The target was a BIG2 domain-containing protein from Streptomyces, possibly just one domain of it.

Target sequence: MHDLCVRSGTTVNVVLEPRVKSPWPQPRSSNPMLALVTSSATDSRGVTRVTVRAARTGTVTVTWGSQSAPLFTLRLSVAAYPVQ

Starting minibinder: GEEIRPIEIEAEAAPDANLWVSLPEAEPALIRFSITFDDDSGRTRTVEFALRFRGSRRSRIRLRRKRQ

Folding the sequences together gives this model.
């Protein structure tokens, strides 16, 4: 349950240090309507910076790699305030 | 080994949110998070933390507002 006013948006910045074996692949959102990967970039040192904008409350998964062989999975459960 | 134990992160201002992370490969990783949101008063707030994985792992991370 949350108030009926405009909810605050949430931006998640994820910084992934370089992998030894291979670069981090592109991340993908399971539901861009709830959370969208707005940028993903790797710098000259191999550090990957990803921005995810969670536009609404809900549950979404951001996956680096394929669905069958993910390298890293981030599940966001952004609740209306407070979490019950 | 595989663990399912929540990691609690409390801050003076935080969105109530749960994050699940899964790193199935046994390769060390350092992943840093910076979460920016508008709190109840309309101020923009940022919560930062880092996760260091030493091997294959599943973890739940709870972001909770600190109680008085």
């Amino acid at each position: 349950m949350h108030d009926l006013c405009v909810r605050s948006g949430t931006t998640v910045n994820v910084v992934l240090e370089p992998r030894v074996k291979s670069p981090w692949p592109q991340p993908r959102s399971s539901n861009p309507m709830l959370a969208l990967v707005t940028s993903s970039a790797t710098d000259s040192r191999g550090v990957t910076r990803v921005t995810v904008r969670a536009a609404r409350t809900g549950t979404v998964t951001v996956t680096w790699g394929s669905q069958s062989a993910p390298l890293f999975t981030l599940r966001l459960s952004v609740a209306a305030y407070p979490v019950q | 080994g595989e663990e399912i134990r929540p990691i609690e992160i409390e801050a003076e201002a935080a969105p109530d949110a749960n994050l699940w992370v899964s790193l199935p490969e046994a390769e060390p990783a350092l992943i840093r998070f910076s979460i920016t949101f508008d709190d109840d008063s309309g101020r923009t707030r940022t919560v930062e933390f880092a996760l260091r994985f030493r091997g294959s792992r599943r973890s739940r991370i709870r972001l909770r507002r600190k109680r008085q």

However plausible, the structures and binding effects described here were computed, not measured.

Round 1 made the binder mutation F33Q, replacing a strand 3 ring that lay against the target's V14 and L74. Predicted affinity fell sharply, and no reliable complex emerged. A polar amide was probably a poor partner for those hydrophobic side chains. The starting design remained the parent sequence, which changed only when a variant outranked it.

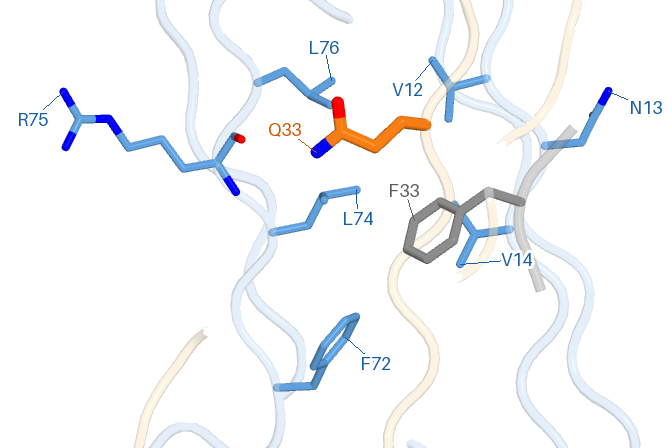
F33Q overlaid on the parent's pose near target V14 and L74, with the old side chain gray, the new one orange and target residues blue. These views use one predicted model apiece and draw its polar contacts as dashes; the description keeps to bonds found in a majority of the models.

Round 2 tested A17T in strand 2, where alanine grazed target S77 and V78. The mutation was predicted to be tolerated, without benefit, and was not kept. Threonine also brushed target T10, and binder D40 gained a salt bridge to target R7, but these contacts apparently added little.

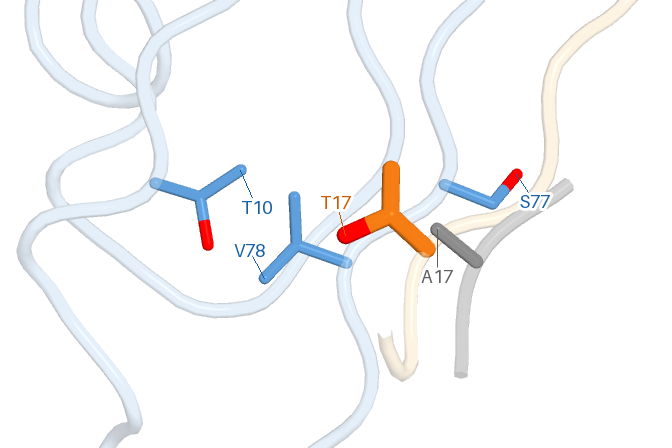
A17T beside target T10, S77 and V78.

In round 3, D16A removed a loop aspartate that rested on target Y81 and hydrogen-bonded to the target backbone at V83. Predicted affinity rose, and D16A entered the parent sequence. Alanine settled against target A79 and formed a backbone hydrogen bond with it, while binder E27 gained packing against target R19. A small, uncharged residue may have let the neighboring strand pairing extend.

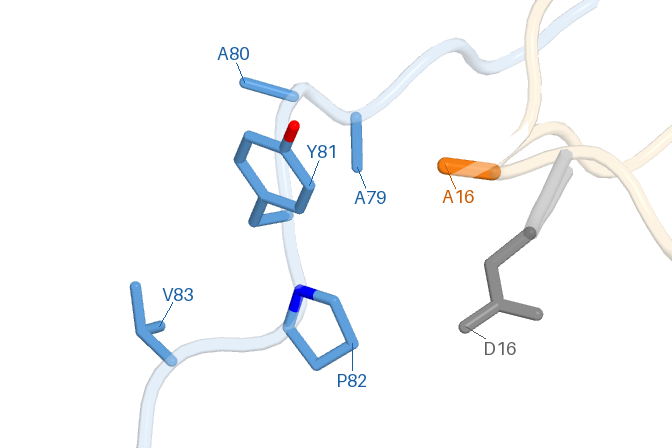
D16A with target A79, Y81 and V83.

Round 4 introduced T36E in strand 3, where the backbone paired with target T11. Predicted affinity held steady, and the parent sequence stood. Glutamate kept the same hydrogen bond, suggesting that the backbone mattered more here than the side chain.

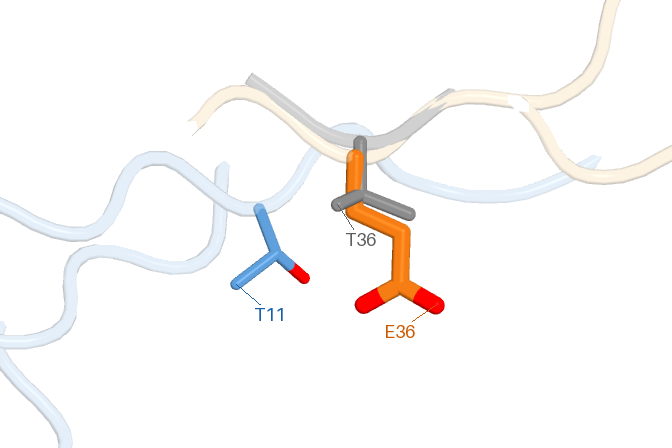
T36E opposite target T11.

Round 5 tried A17N, at an alanine that now sat against target V78. It was predicted to be severely damaging, and the binder could not be placed with confidence. Since threonine had been tolerated, asparagine's shape or greater polarity may have been unsuitable beside the valine.

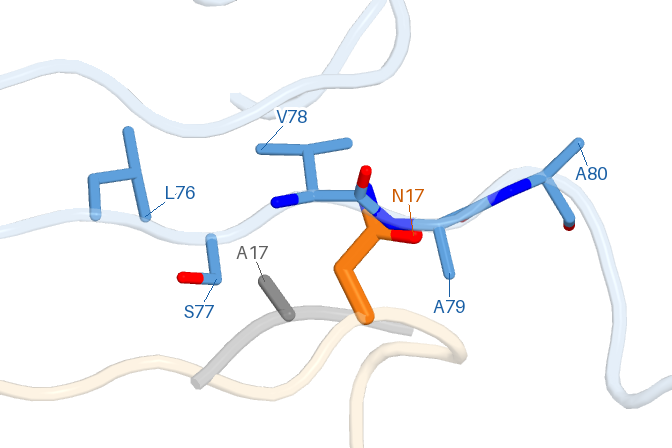
A17N overlaid on the parent's pose near target L76, S77 and V78.

Round 6 shortened a loop side chain with E27D. The glutamate had lain against target R19 and K21, formed a salt bridge with that arginine and hydrogen-bonded to the target backbone at V20 and K21. Predicted affinity fell steeply, leaving the binding mode uncertain. Aspartate kept the charge but probably lacked the reach to serve all these partners.

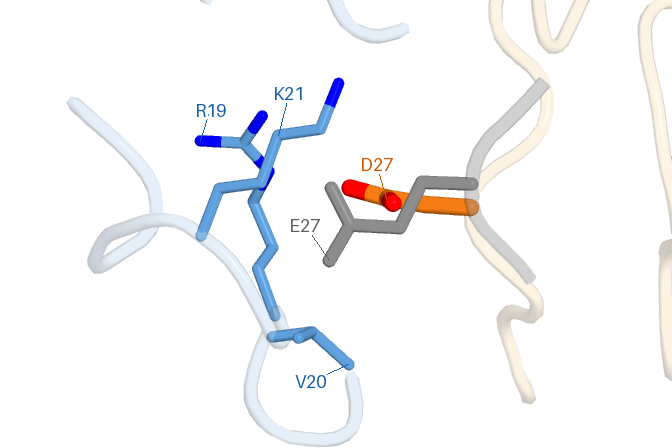
E27D with target R19, V20 and K21.

In round 7, I35F enlarged a strand 3 residue that contacted target V12. The mutation was predicted to be damaging. The ring reached both T10 and V12 on the target, but binder E27 lost its packing against target R19. The added bulk may have shifted the binder, trading a local gain for a distant loss.

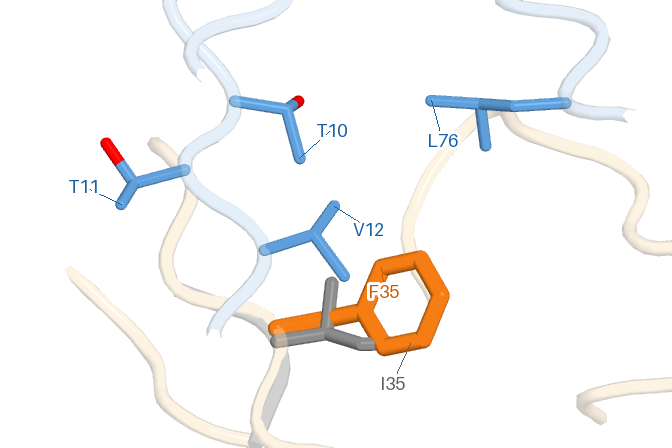
I35F near target T10 and V12.

Round 8 combined T36E+F37Y in strand 3, where the threonine paired with target T11 and the phenylalanine skimmed target T10. Predicted affinity fell a long way, and no dependable pose was found. Because T36E alone had been tolerated, the added tyrosine hydroxyl was the likelier cause, either by itself or together with the glutamate.

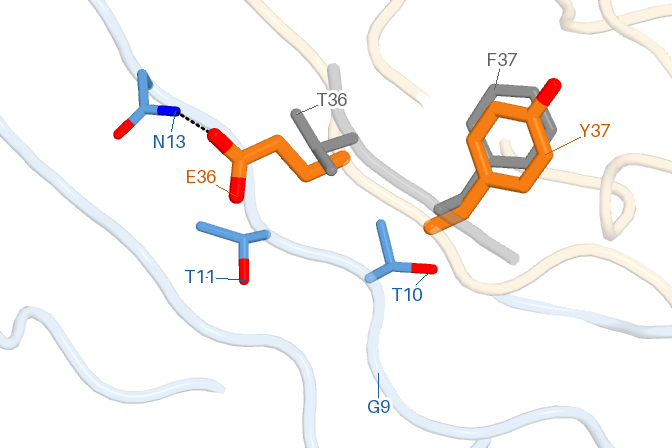
T36E+F37Y beside target G9, T10 and T11.

Round 9 tested T36E+S59Y, changing the same partner of target T11 along with a strand 5 serine that had no lasting target contact. The pair was predicted to be advantageous, and both joined the parent sequence. E36 kept the backbone bond, and Y59 made no consistent contact. Elsewhere, binder V21 met target L74 and binder F53 met target F72, while binder E27 lost its packing against target R19 and its hydrogen bond to target V20. The neutral result for T36E alone pointed to S59Y or the combination, but contacts at the mutated positions did not explain the gain.

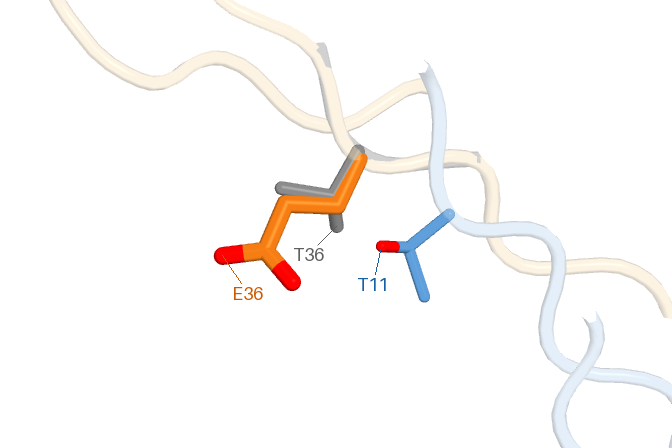
The T36E mutation of round 9 opposite target T11.

In round 10, I31V trimmed a strand 3 side chain lying against target L16 and F72. Predicted affinity rose, and the mutation was carried forward. Valine kept both contacts, while binder E27 packed against target R19 and V20 instead of K21 and recovered its hydrogen bond to V20. Binder V21 lost contact with target L74, as did binder L23 with target F72. The smaller residue may have allowed better seating overall.

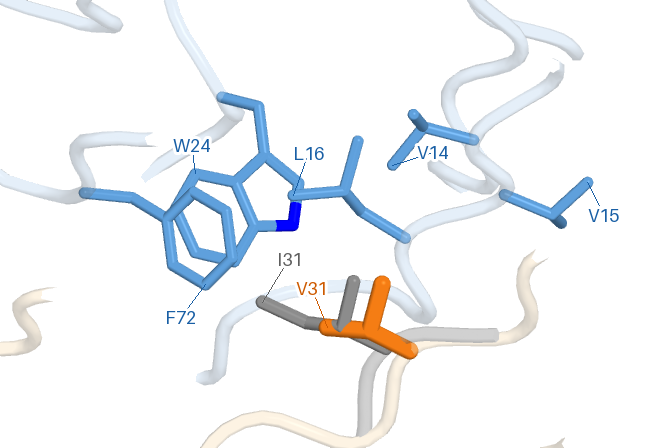
I31V among target L16, W24 and F72.

Round 11 made E27D+A29R, altering the glutamate that gripped target R19 through K21 and a strand 3 alanine resting on target W24. Together they were predicted to be highly damaging. Aspartate only grazed target R19 and V20, while the new arginine lay along target R19 and hydrogen-bonded to the backbone of target P18. Binder E25 lost its salt bridge to target R19 and its contact with target L71. Given round 6, the shorter acid could have been enough to cause the drop, so the effect of A29R remained unknown.

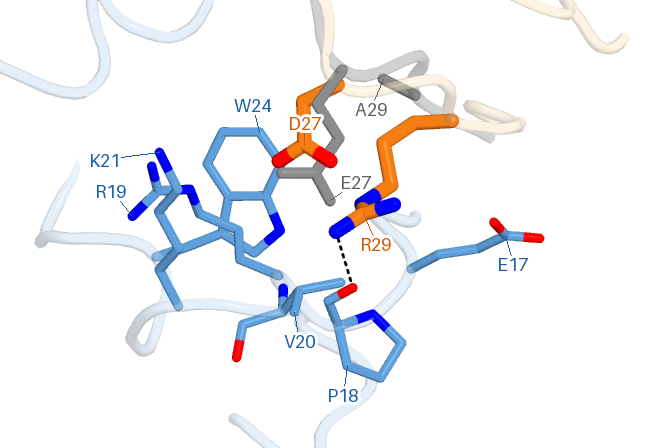
E27D+A29R with target P18, R19, V20 and W24.

With V31F, round 12 replaced the valine that touched target L16 and F72. Predicted affinity fell heavily, and the modelled complex was unreliable. A ring probably overfilled a site that had accepted isoleucine and favored valine.

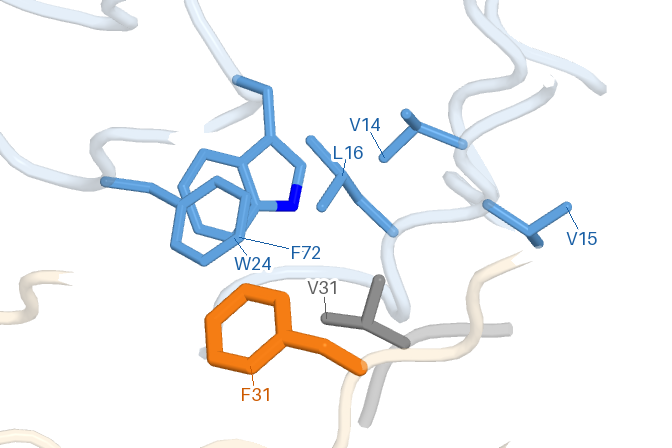
V31F among target L16, W24 and F72.

Round 13 applied F33I to the ring covering target V14 and L74. This was predicted to be damaging. Isoleucine lost both contacts and only brushed target V12 and N13. Binder V21 and L23 regained hydrophobic contacts, but binder E25 and E27 lost part of their hold on target R19 through K21. Taken with F33Q, this suggested that the site needed the ring's size and shape as well as its hydrophobicity.

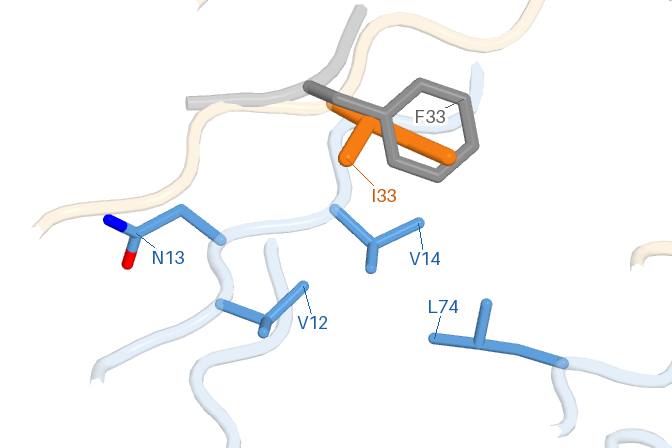
F33I near target V12, N13, V14 and L74.

Round 14 introduced P15Y at a loop proline in light contact with target Y81. A large fall in predicted affinity followed, with no well-defined binding mode. So slight a contact did not explain the loss; proline may have held the loop in shape, or tyrosine may have been too bulky.

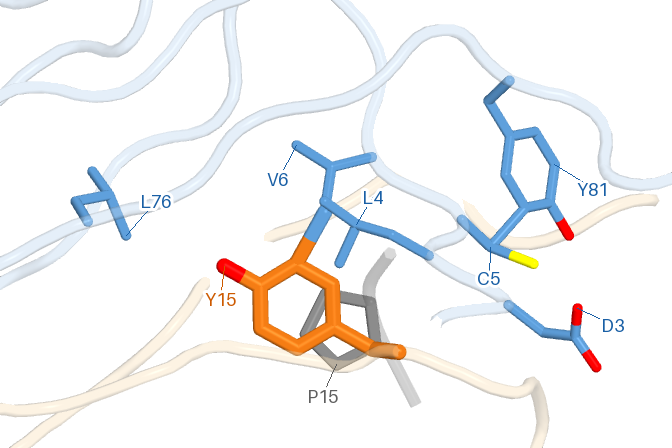
P15Y near target L4, V6 and Y81.

In round 15, A17Y replaced the alanine nestled against target V78. The mutation was predicted to be very damaging. Tyrosine touched target V78 and T10 and hydrogen-bonded to the latter, but packing was lost between binder A16 and target A79 and between binder E27 and target V20. The ring plausibly disturbed the fit at a position suited to small residues.

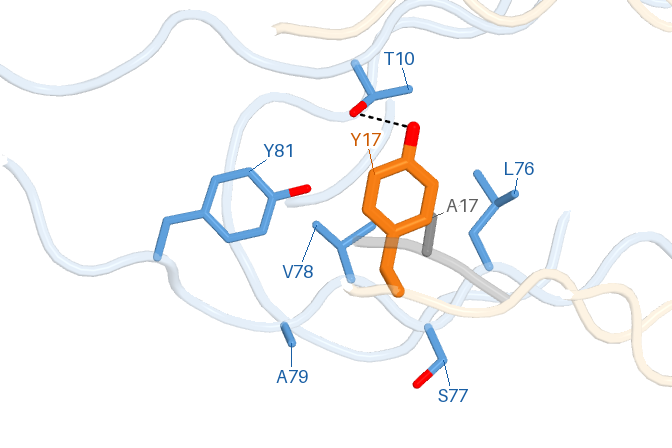
A17Y with target T10, V78 and A79.

Round 16 tested F37K, at the strand 3 ring that lightly touched target T10 and Y81. Predicted affinity fell sharply, and no trustworthy pose remained. Those light contacts hardly accounted for it. In view of round 8, a fully nonpolar ring may have been needed to support the binder's own structure.

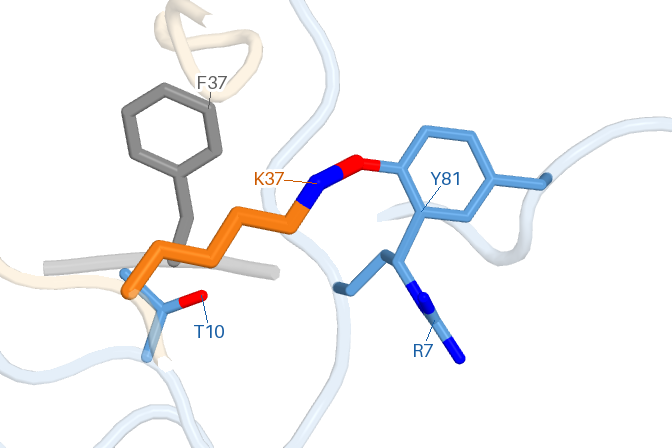
F37K near target R7, T10 and Y81.

The best design was the parent sequence from round 10, carrying D16A+I31V+T36E+S59Y, with predicted affinity far above that of the start.

Final sequence: GEEIRPIEIEAEAAPAANLWVSLPEAEPALVRFSIEFDDDSGRTRTVEFALRFRGSRRYRIRLRRKRQ

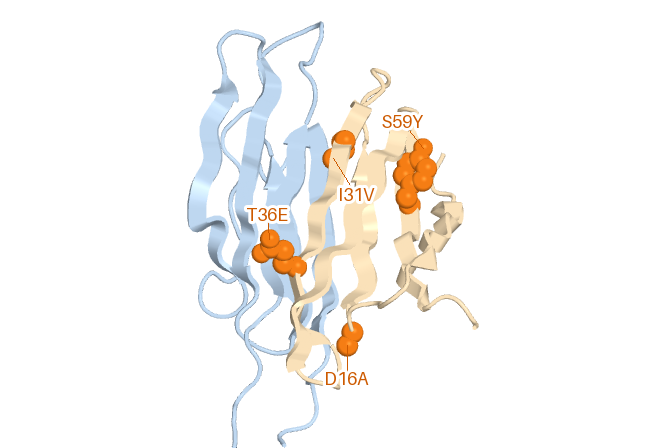
The final complex, with the target pale blue, the binder pale orange and side chains that differ from the start as orange spheres.

The predictions favored a binder that paired its backbone with two target strands. Binder positions 16, 18, 20 and 22 bonded to target A79, S77, R75 and T73, and binder positions 30, 32, 34 and 36 to target E17, V15, N13 and T11. Hydrophobic binder residues L19, V21, V31, F33, I35 and F53 covered target V12, V14, L16, F72, L74 and L76. Binder E25 and E27 formed salt bridges with target R19, and position 27 appeared to need glutamate's full length.

Among the binder residues tried, the predictions preferred alanine at 16, alanine or threonine at 17, valine at 31, phenylalanine at 33 and isoleucine at 35. Position 36 accepted threonine or glutamate, and Y59 was favorable alongside E36. They argued against aromatic bulk at 17, 31 or 35, amides at 17 or 33, and replacing P15 or F37 merely because their target contacts looked slight.